Mutating a minibinder against a DUF458 domain-containing protein

The target is a DUF458 domain-containing protein from Bacteria candidate phyla.

Target sequence: MTPKIDPQNQISATEMEYFNSPTLGRISFENLVQEIVRYIGEDPKQQYQVVVGTDSPGTAMADFVTAIVVRKIGHGGRYWWHRSEPKKFYQRFTRERIYLEVSRSINVALLLTERLKKHLEISQIVKKEGEVSVSYHLSIAFEVHVDLGENGATKDMIKEVLGMVRGYGFDAKTKPESYGASAIADRHT

Starting binder sequence: MAKLTPEEKEKYDLVDEVMEELMKKDFPDWEDEPSEDFVWAVLDLYKKADKKVDKILKKKKKKK

Here is the predicted structure of the unmutated complex.
């Protein structure tokens, strides 16, 4: 089965109303976009990476947490997270859950790409050296992180999910097996 | 969407509080670049908050 994103699976305006910012509290998705635009616009010649990932606790009643990170490579970053309303899953929660997690990340990444492209076109023009076009050479990589190692996804699901993310034009990574056990334990001694 | 029992809503709200607390404790000022693995770290922190709340709520039930 090849999963696809349709309008009924997109994140609704209601679900996108608020993101949590560690410095600004709860802000709207549009304010989040403007914060990213300001961050990149202050130093547009740097390399940026936007990473989106979504996960859930793996129970029959689950909510989704979506994390967004903008890294200014070598300098700093900003992050946000959103927590959905809980959803009830049927007996096949593992496959359906992973599909919903990845779809949320793709939808958020698509919305960010669309909104950032709209707001950054003028900055792209100013920063494009040696060319006459309106496009700026902004170094922004968009990546979706898929938390398959913790969800126990099958080999077939891993390949399918990575292909889905890449089919929408994003880089895709799975969680390294060694990361979650070691790095998290060290931070919460 | 699914209906929440009072217990499920209590857990849902408490996980929000614990998650916010752990985010402030574990993720320091942004003077340093977040690692390329940062998204997974946030997602794992959420799972830890969920488990921590389960323990809190189980203890609360046993006291009664």
């Amino acid at each position: 089965m090849t999963p696809k994103i349709d309008p009924q699976n997109q994140i609704s305006a209601t679900e996108m109303e608020y993101f949590n910012s560690p410095t600004l509290g709860r802000i709207s998705f549009e304010n989040l976009v403007q914060e990213i635009v300001r961050y990149i616009g202050e130093d547009p010649k740097q390399q940026y990476q936007v990473v989106v990932g979504t996960d859930s606790p793996g129970t029959a009643m689950a909510d989704f947490v979506t994390a967004i990170v903008v890294r200014k490579i070598g300098h700093g970053g900003r992050y946000w997270w959103h927590r959905s309303e809980p959803k009830k899953f049927y007996q096949r929660f593992t496959r359906e859950r992973i599909y919903l997690e990845v779809s949320r990340s793709i939808n958020v990444a698509l919305l960010l790409t669309e909104r950032l492209k709209k707001h950054l076109e003028i900055s792209q023009i100013v920063k494009k050296e040696g060319e006459v076009s309106v496009s700026y050479h902004l170094s922004i990589a968009f990546e979706v992180h898929v938390d398959l190692g913790e969800n126990g996804a099958t080999k077939d699901m891993i390949k399918e999910v990575l292909g889905m993310v890449r089919g929408y034009g994003f880089d895709a990574k799975t969680k390294p097996e060694s990361y979650g056990a070691s790095a998290i334990a060290d931070r919460h001694t | 969407m699914a209906k929440l029992t009072p217990e499920e809503k209590e857990k849902y709200d408490l996980v929000d509080e614990v998650m916010e607390e752990l985010m402030k404790k574990d993720f320091p000022d942004w003077e340093d670049e977040p690692s390329e693995d940062f998204v997974w770290a946030v997602l794992d922190l959420y799972k830890k908050a969920d488990k921590k709340v389960d323990k809190i709520l189980k203890k609360k039930k046993k006291k009664k």

All structures and binding outcomes here are predictions from modeled target–binder complexes, not measurements.

Round 1. Would you expect the binder mutation D32K to destabilize the complex?

Result: No, the complex is likely stabilized, and D32K becomes the incumbent. In a binder loop, D32 only grazes target G76, whereas K32 forms a backbone-to-backbone hydrogen bond with it. That bond does not use the lysine side chain, so the charge reversal may help indirectly, perhaps by settling the loop.

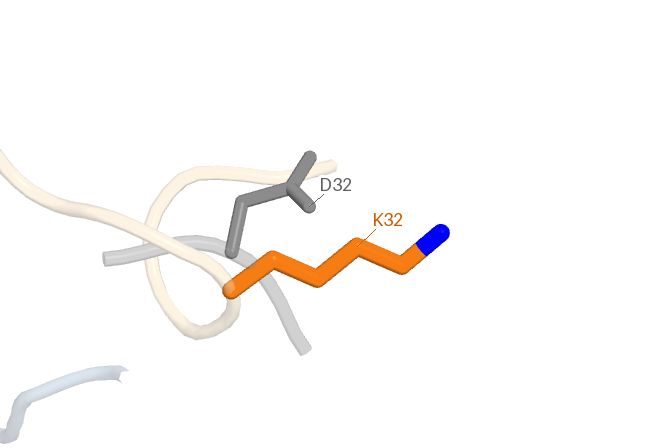
Binder mutation D32K, with no target residue near enough to draw; close-ups show old side chains in gray, new ones in orange and target residues in blue. The close-ups each come from a single predicted structure, whose polar contacts are dashed; a bond that most other predictions lack is treated as absent in the text.

Round 2. Imagine a binder that differs from the incumbent only by M1H and W30K. How would its affinity compare?

Result: Predicted affinity is roughly unchanged, and the incumbent stays. At the binder's tip, H1 loosens methionine's contact with target E85. Loop residue W30 lies against target G77, R78 and Y79, while K30 instead meets P22 and T23 and hydrogen bonds to the P22 backbone. The new contacts may offset the lost ones.

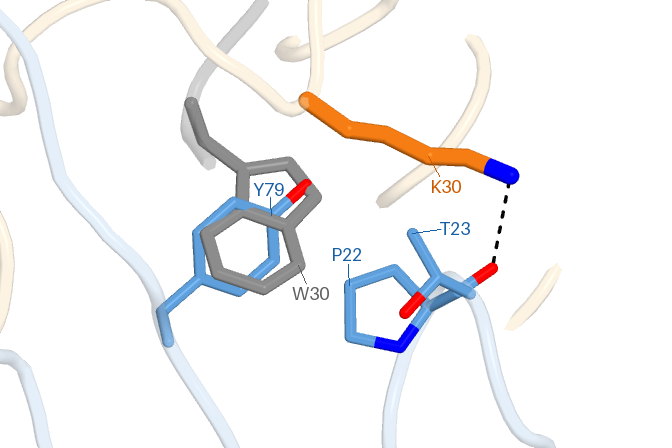
W30K with target P22, T23 and Y79, the old binder laid onto the new pose.

Round 3. Compared with the incumbent, does the version with W30I and D44Y bind better?

Result: No, predicted binding is on a par, so neither is kept. The smaller I30 retains only target Y79 of tryptophan's partners. In the binder's second helix, D44 gives up a salt bridge to target K175, and Y44 rests against target I184. Neither the large ring nor that salt bridge appears essential, though opposing effects could cancel.

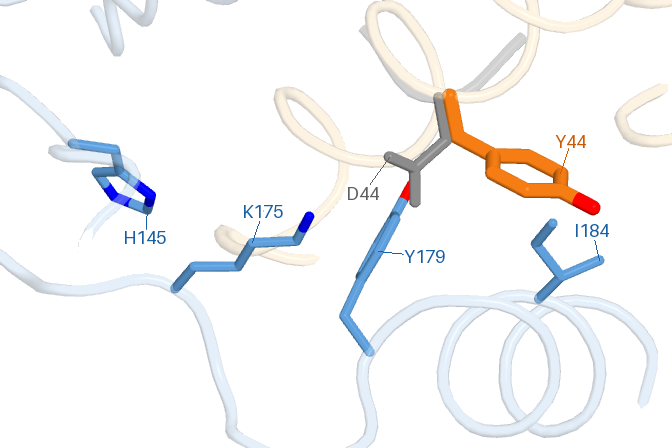
D44Y with target H145, K175, Y179 and I184.

Round 4. Do M1I and L43Y together damage binding?

Result: They do; predicted binding suffers, and both are dropped. I1 only brushes target E85 and K87. L43, in the second helix, sits against G53, T54, D55, V65 and A67 on the target's strands, but Y43 keeps only D55 and the binder shifts. Tyrosine is plausibly too bulky here, although its effect is not separated from that of M1I.

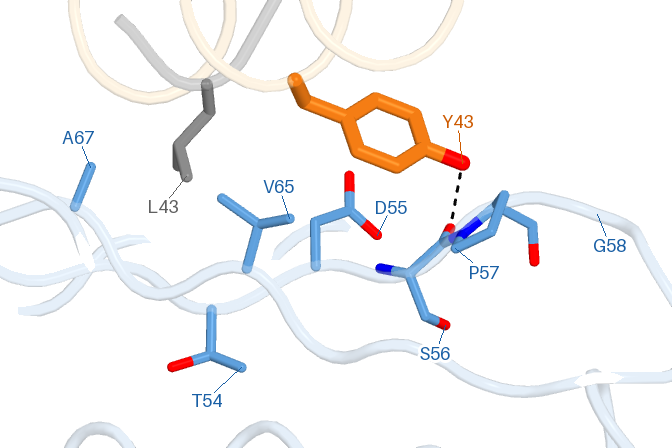
L43Y with target T54, D55, S56, P57, G58, V65 and A67.

Round 5. Would you expect M23K to destabilize the complex?

Result: Yes, the complex is likely destabilized by a large margin, and the mutation is discarded. M23, in the binder's first helix, leans on the ring of target Y79. With lysine, the model finds no reliable placement for the binder. Lysine is similarly long and flexible, so the likely problem is putting a charge in a hydrophobic contact.

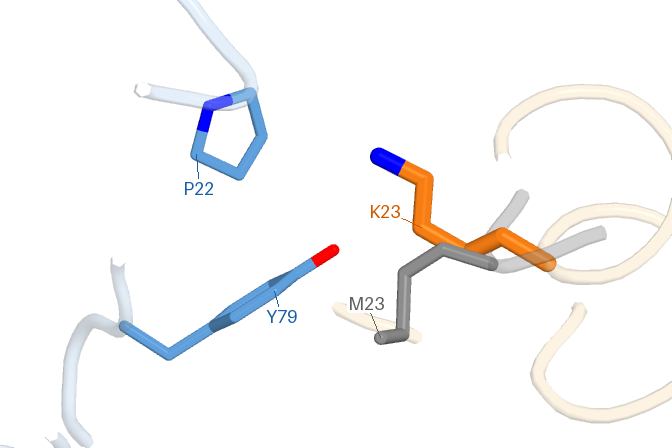
M23K with target P22 and Y79.

Round 6. Suppose the only change to the incumbent is F38I. How would affinity compare?

Result: Predicted affinity is much lower, so F38 stays. From the start of the second helix, phenylalanine bridges target V69 and Y79, while isoleucine reaches only V69. Hydrophobicity alone seems insufficient: the ring's reach and flat face probably matter for meeting Y79.

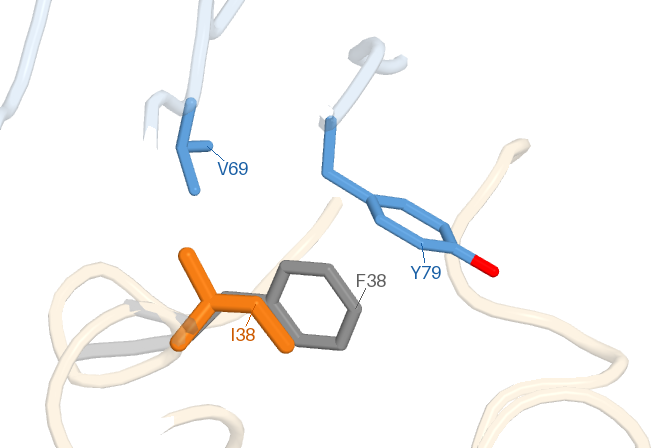
F38I with target V69 and Y79.

Round 7. Does combining M19W and M23E improve on the incumbent's binding?

Result: No, predicted binding declines sharply, and the incumbent holds. In the first helix, W19 keeps methionine's contact with target W81 and adds V65. E23 meets target P22 and W81 and trades packing on Y79 for a hydrogen bond to it. As with M23K, a charge beside aromatic rings may cost more than new contacts repay, but W19 could share the blame.

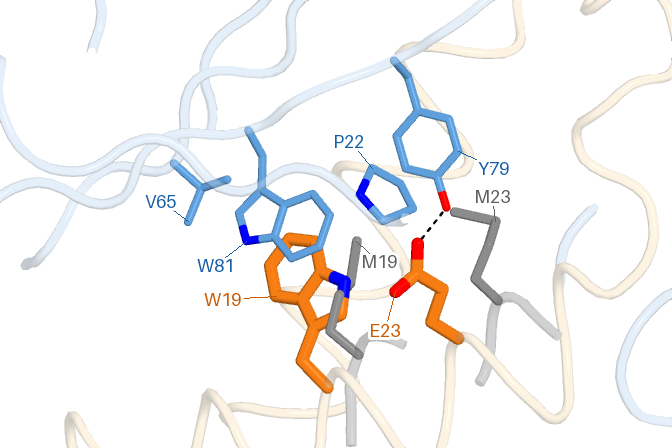
M19W and M23E with target P22, V65, Y79 and W81.

Round 8. Does V42I harm binding?

Result: It doesn't; predicted binding is stable, and the incumbent keeps its valine. Both side chains extend from the second helix to target A67 and Y79. This hydrophobic spot seems to have room for an extra carbon without rewarding it.

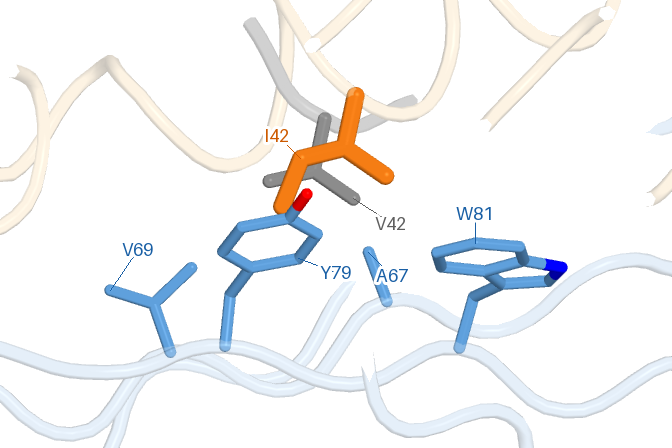
V42I with target A67, V69, Y79 and W81.

Round 9. Would you expect Y12L to destabilize the complex?

Result: No, stability likely stays the same, and the mutation is not adopted. Y12, in the first helix, hydrogen bonds to target D63 and lies against D63, R83 and P86. Leucine retains only R83. Tyrosine's extra contacts may be worth little, or small gains elsewhere, such as binder Y46 meeting R83, may compensate.

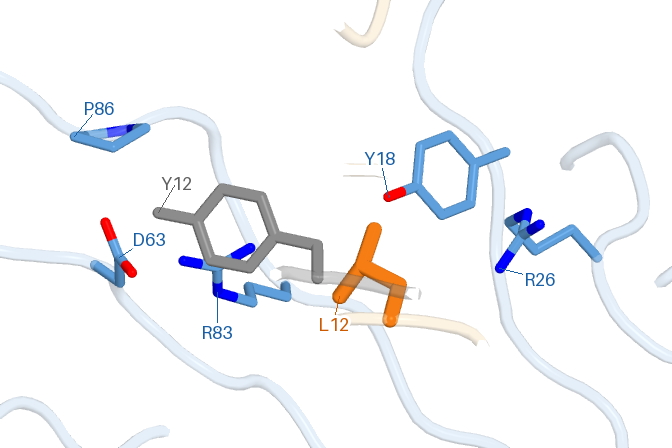
Y12L with target Y18, R26, D63, R83 and P86.

Round 10. Picture the incumbent with K32L and W40N. How would its affinity compare?

Result: Predicted affinity is far lower, and neither mutation survives. In the incumbent, K32 makes its backbone bond to target G76, and W40 of the second helix spreads across target E143, V144, H145, K175 and Y179, hydrogen bonding to E143. The variant has no dependable pose. Small, polar asparagine is unlikely to replace that broad ring, but K32L also alters a position that mattered earlier.

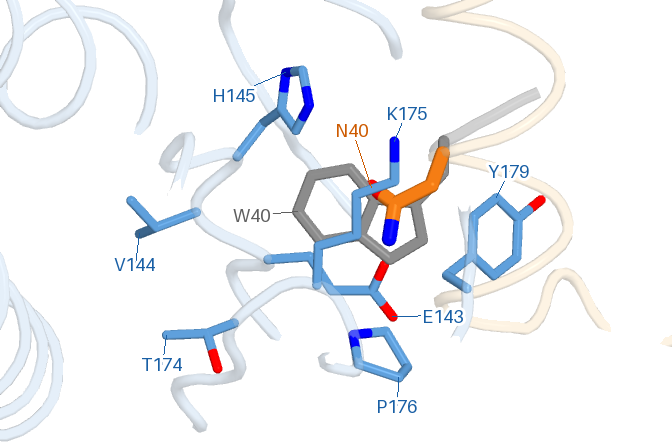
W40N with target E143, V144, H145, T174, K175, P176 and Y179, the variant laid onto the earlier design's pose.

Round 11. Relative to the incumbent, does E31I bind better?

Result: No, predicted binding declines, so E31 remains. Both versions of this loop residue make the same backbone hydrogen bond to target G77, so their own contacts do not explain the loss. The pose shifts and binder W30 leaves target Y79, suggesting that branched, hydrophobic isoleucine disturbs the loop.

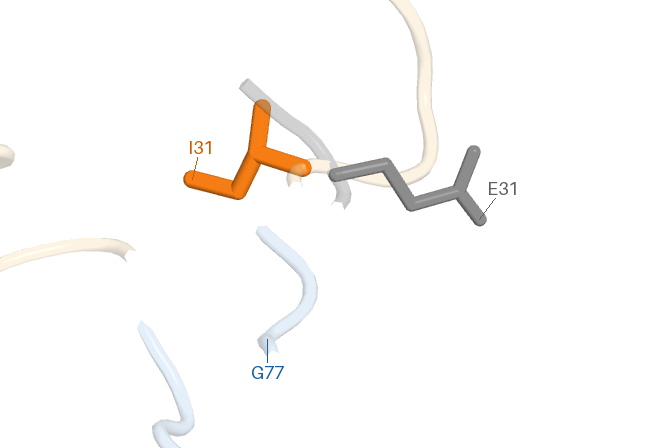
E31I with target G77.

Round 12. Do M1N and E20L weaken binding?

Result: They do; predicted binding suffers, and the pair is set aside. N1 loses methionine's contact with target E85 and finds no lasting partner. In the first helix, E20 only skims target S21, P22 and W81, while L20 settles against P22 and W81. Binder D16 also loses a hydrogen bond to target N20. The added packing does not yield a net gain, and the cause of the loss is unclear.

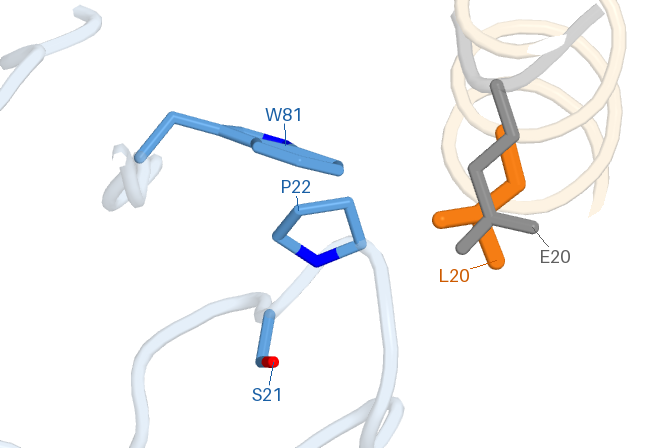
E20L with target S21, P22 and W81.

Round 13. Would you expect A41E and D50H to destabilize the complex?

Result: No, the complex is likely stabilized, and this variant becomes the incumbent, retaining D32K. Both positions are in the second helix. E41, like alanine, hardly contacts target Y179. D50 only grazes target P57, whereas H50 rests against it and hydrogen bonds to target D63. Elsewhere, binder M23 gains target W81, and W30 gains P22 and T23. Histidine plausibly suits an acidic neighbor better than aspartate does, but neither mutation is tested alone.

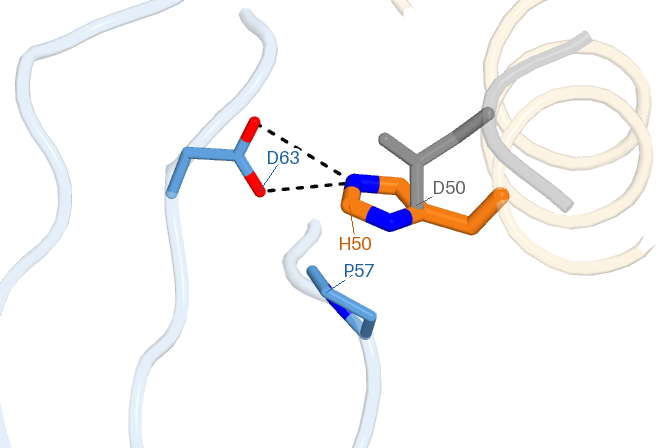
D50H with target P57 and D63.

Round 14. Imagine the new incumbent altered only by S35T. How would its affinity compare?

Result: Predicted affinity is lower, so serine stays. Either residue, in the loop before the second helix, makes only glancing contact with target R71. The contacts offer no explanation, though threonine's extra methyl group might constrain the loop.

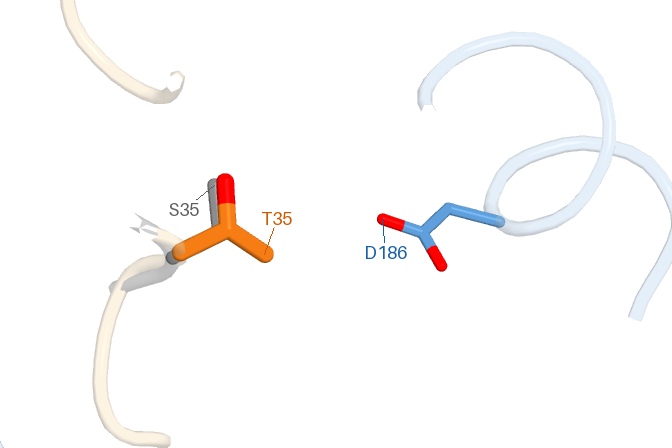
S35T with target D186.

Round 15. Do E36P and W40F together improve binding over the incumbent?

Result: No, predicted binding declines, and both are rejected. Loop residue E36 only brushes target R71 and H145, while P36 sits against R71. In this incumbent, W40 covers target H145 and K173 through P176 and hydrogen bonds to the V146 backbone. F40 keeps most of that packing and adds V146, D147 and Y179, but lacks the ring NH needed for the bond. That loss or proline's rigidity could be responsible.

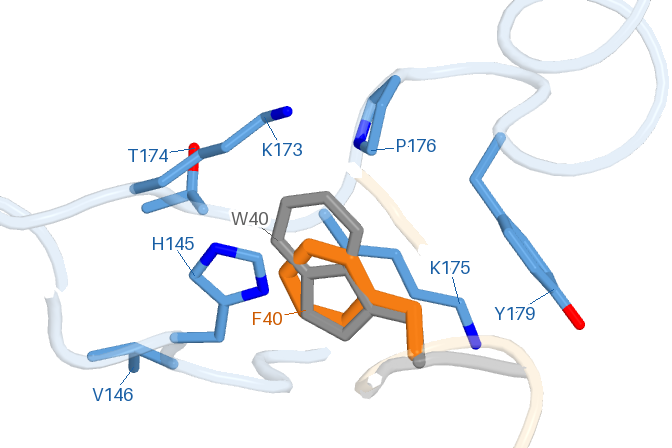
W40F with target H145, V146, K173, T174, K175, P176 and Y179.

The best design overall comes from round 13 and carries D32K, A41E and D50H. It is predicted to bind far better than the starting binder, with a confidently modeled interface.

Final binder sequence: MAKLTPEEKEKYDLVDEVMEELMKKDFPDWEKEPSEDFVWEVLDLYKKAHKKVDKILKKKKKKK

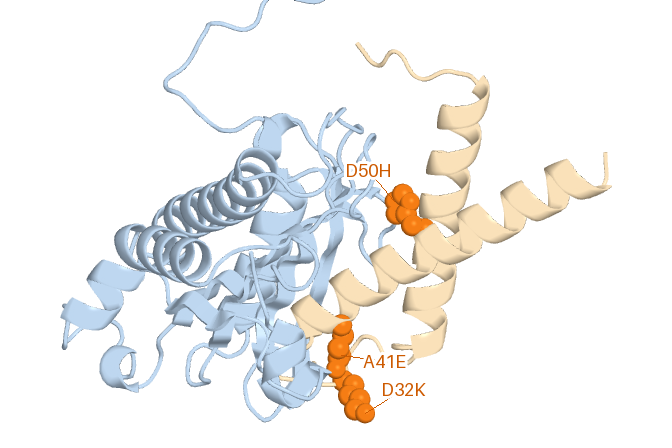
The whole final complex, with the target in pale blue, the binder in pale orange and side chains that differ from the start as orange spheres.

What does this target want from a binder? The predictions favor hydrophobic side chains across its strands, most clearly at target Y79, with binder M23 uncharged and F38 aromatic. Binder V39, V42 and L43 cover the neighboring surface around target G53, V65, A67 and V69, where isoleucine also serves at 42 and leucine is preferred to tyrosine at 43. They also favor keeping binder W40 against target H145 and K175, though both of its replacements come with a second mutation.

Around that core, the favored design has polar partners: binder D16 for target R83, E33 for R71, K47 for D55 and D147, and Y46 and H50 for D63. Of these, only position 50 is varied, together with 41. Binder positions 12, 30 and 44 look more forgiving, and lysine is favored over aspartate at 32. The predictions argue against a charge at 23, a smaller side chain at 38 or 40, and branched replacements at loop positions 31 and 35, even where the direct contacts look unchanged.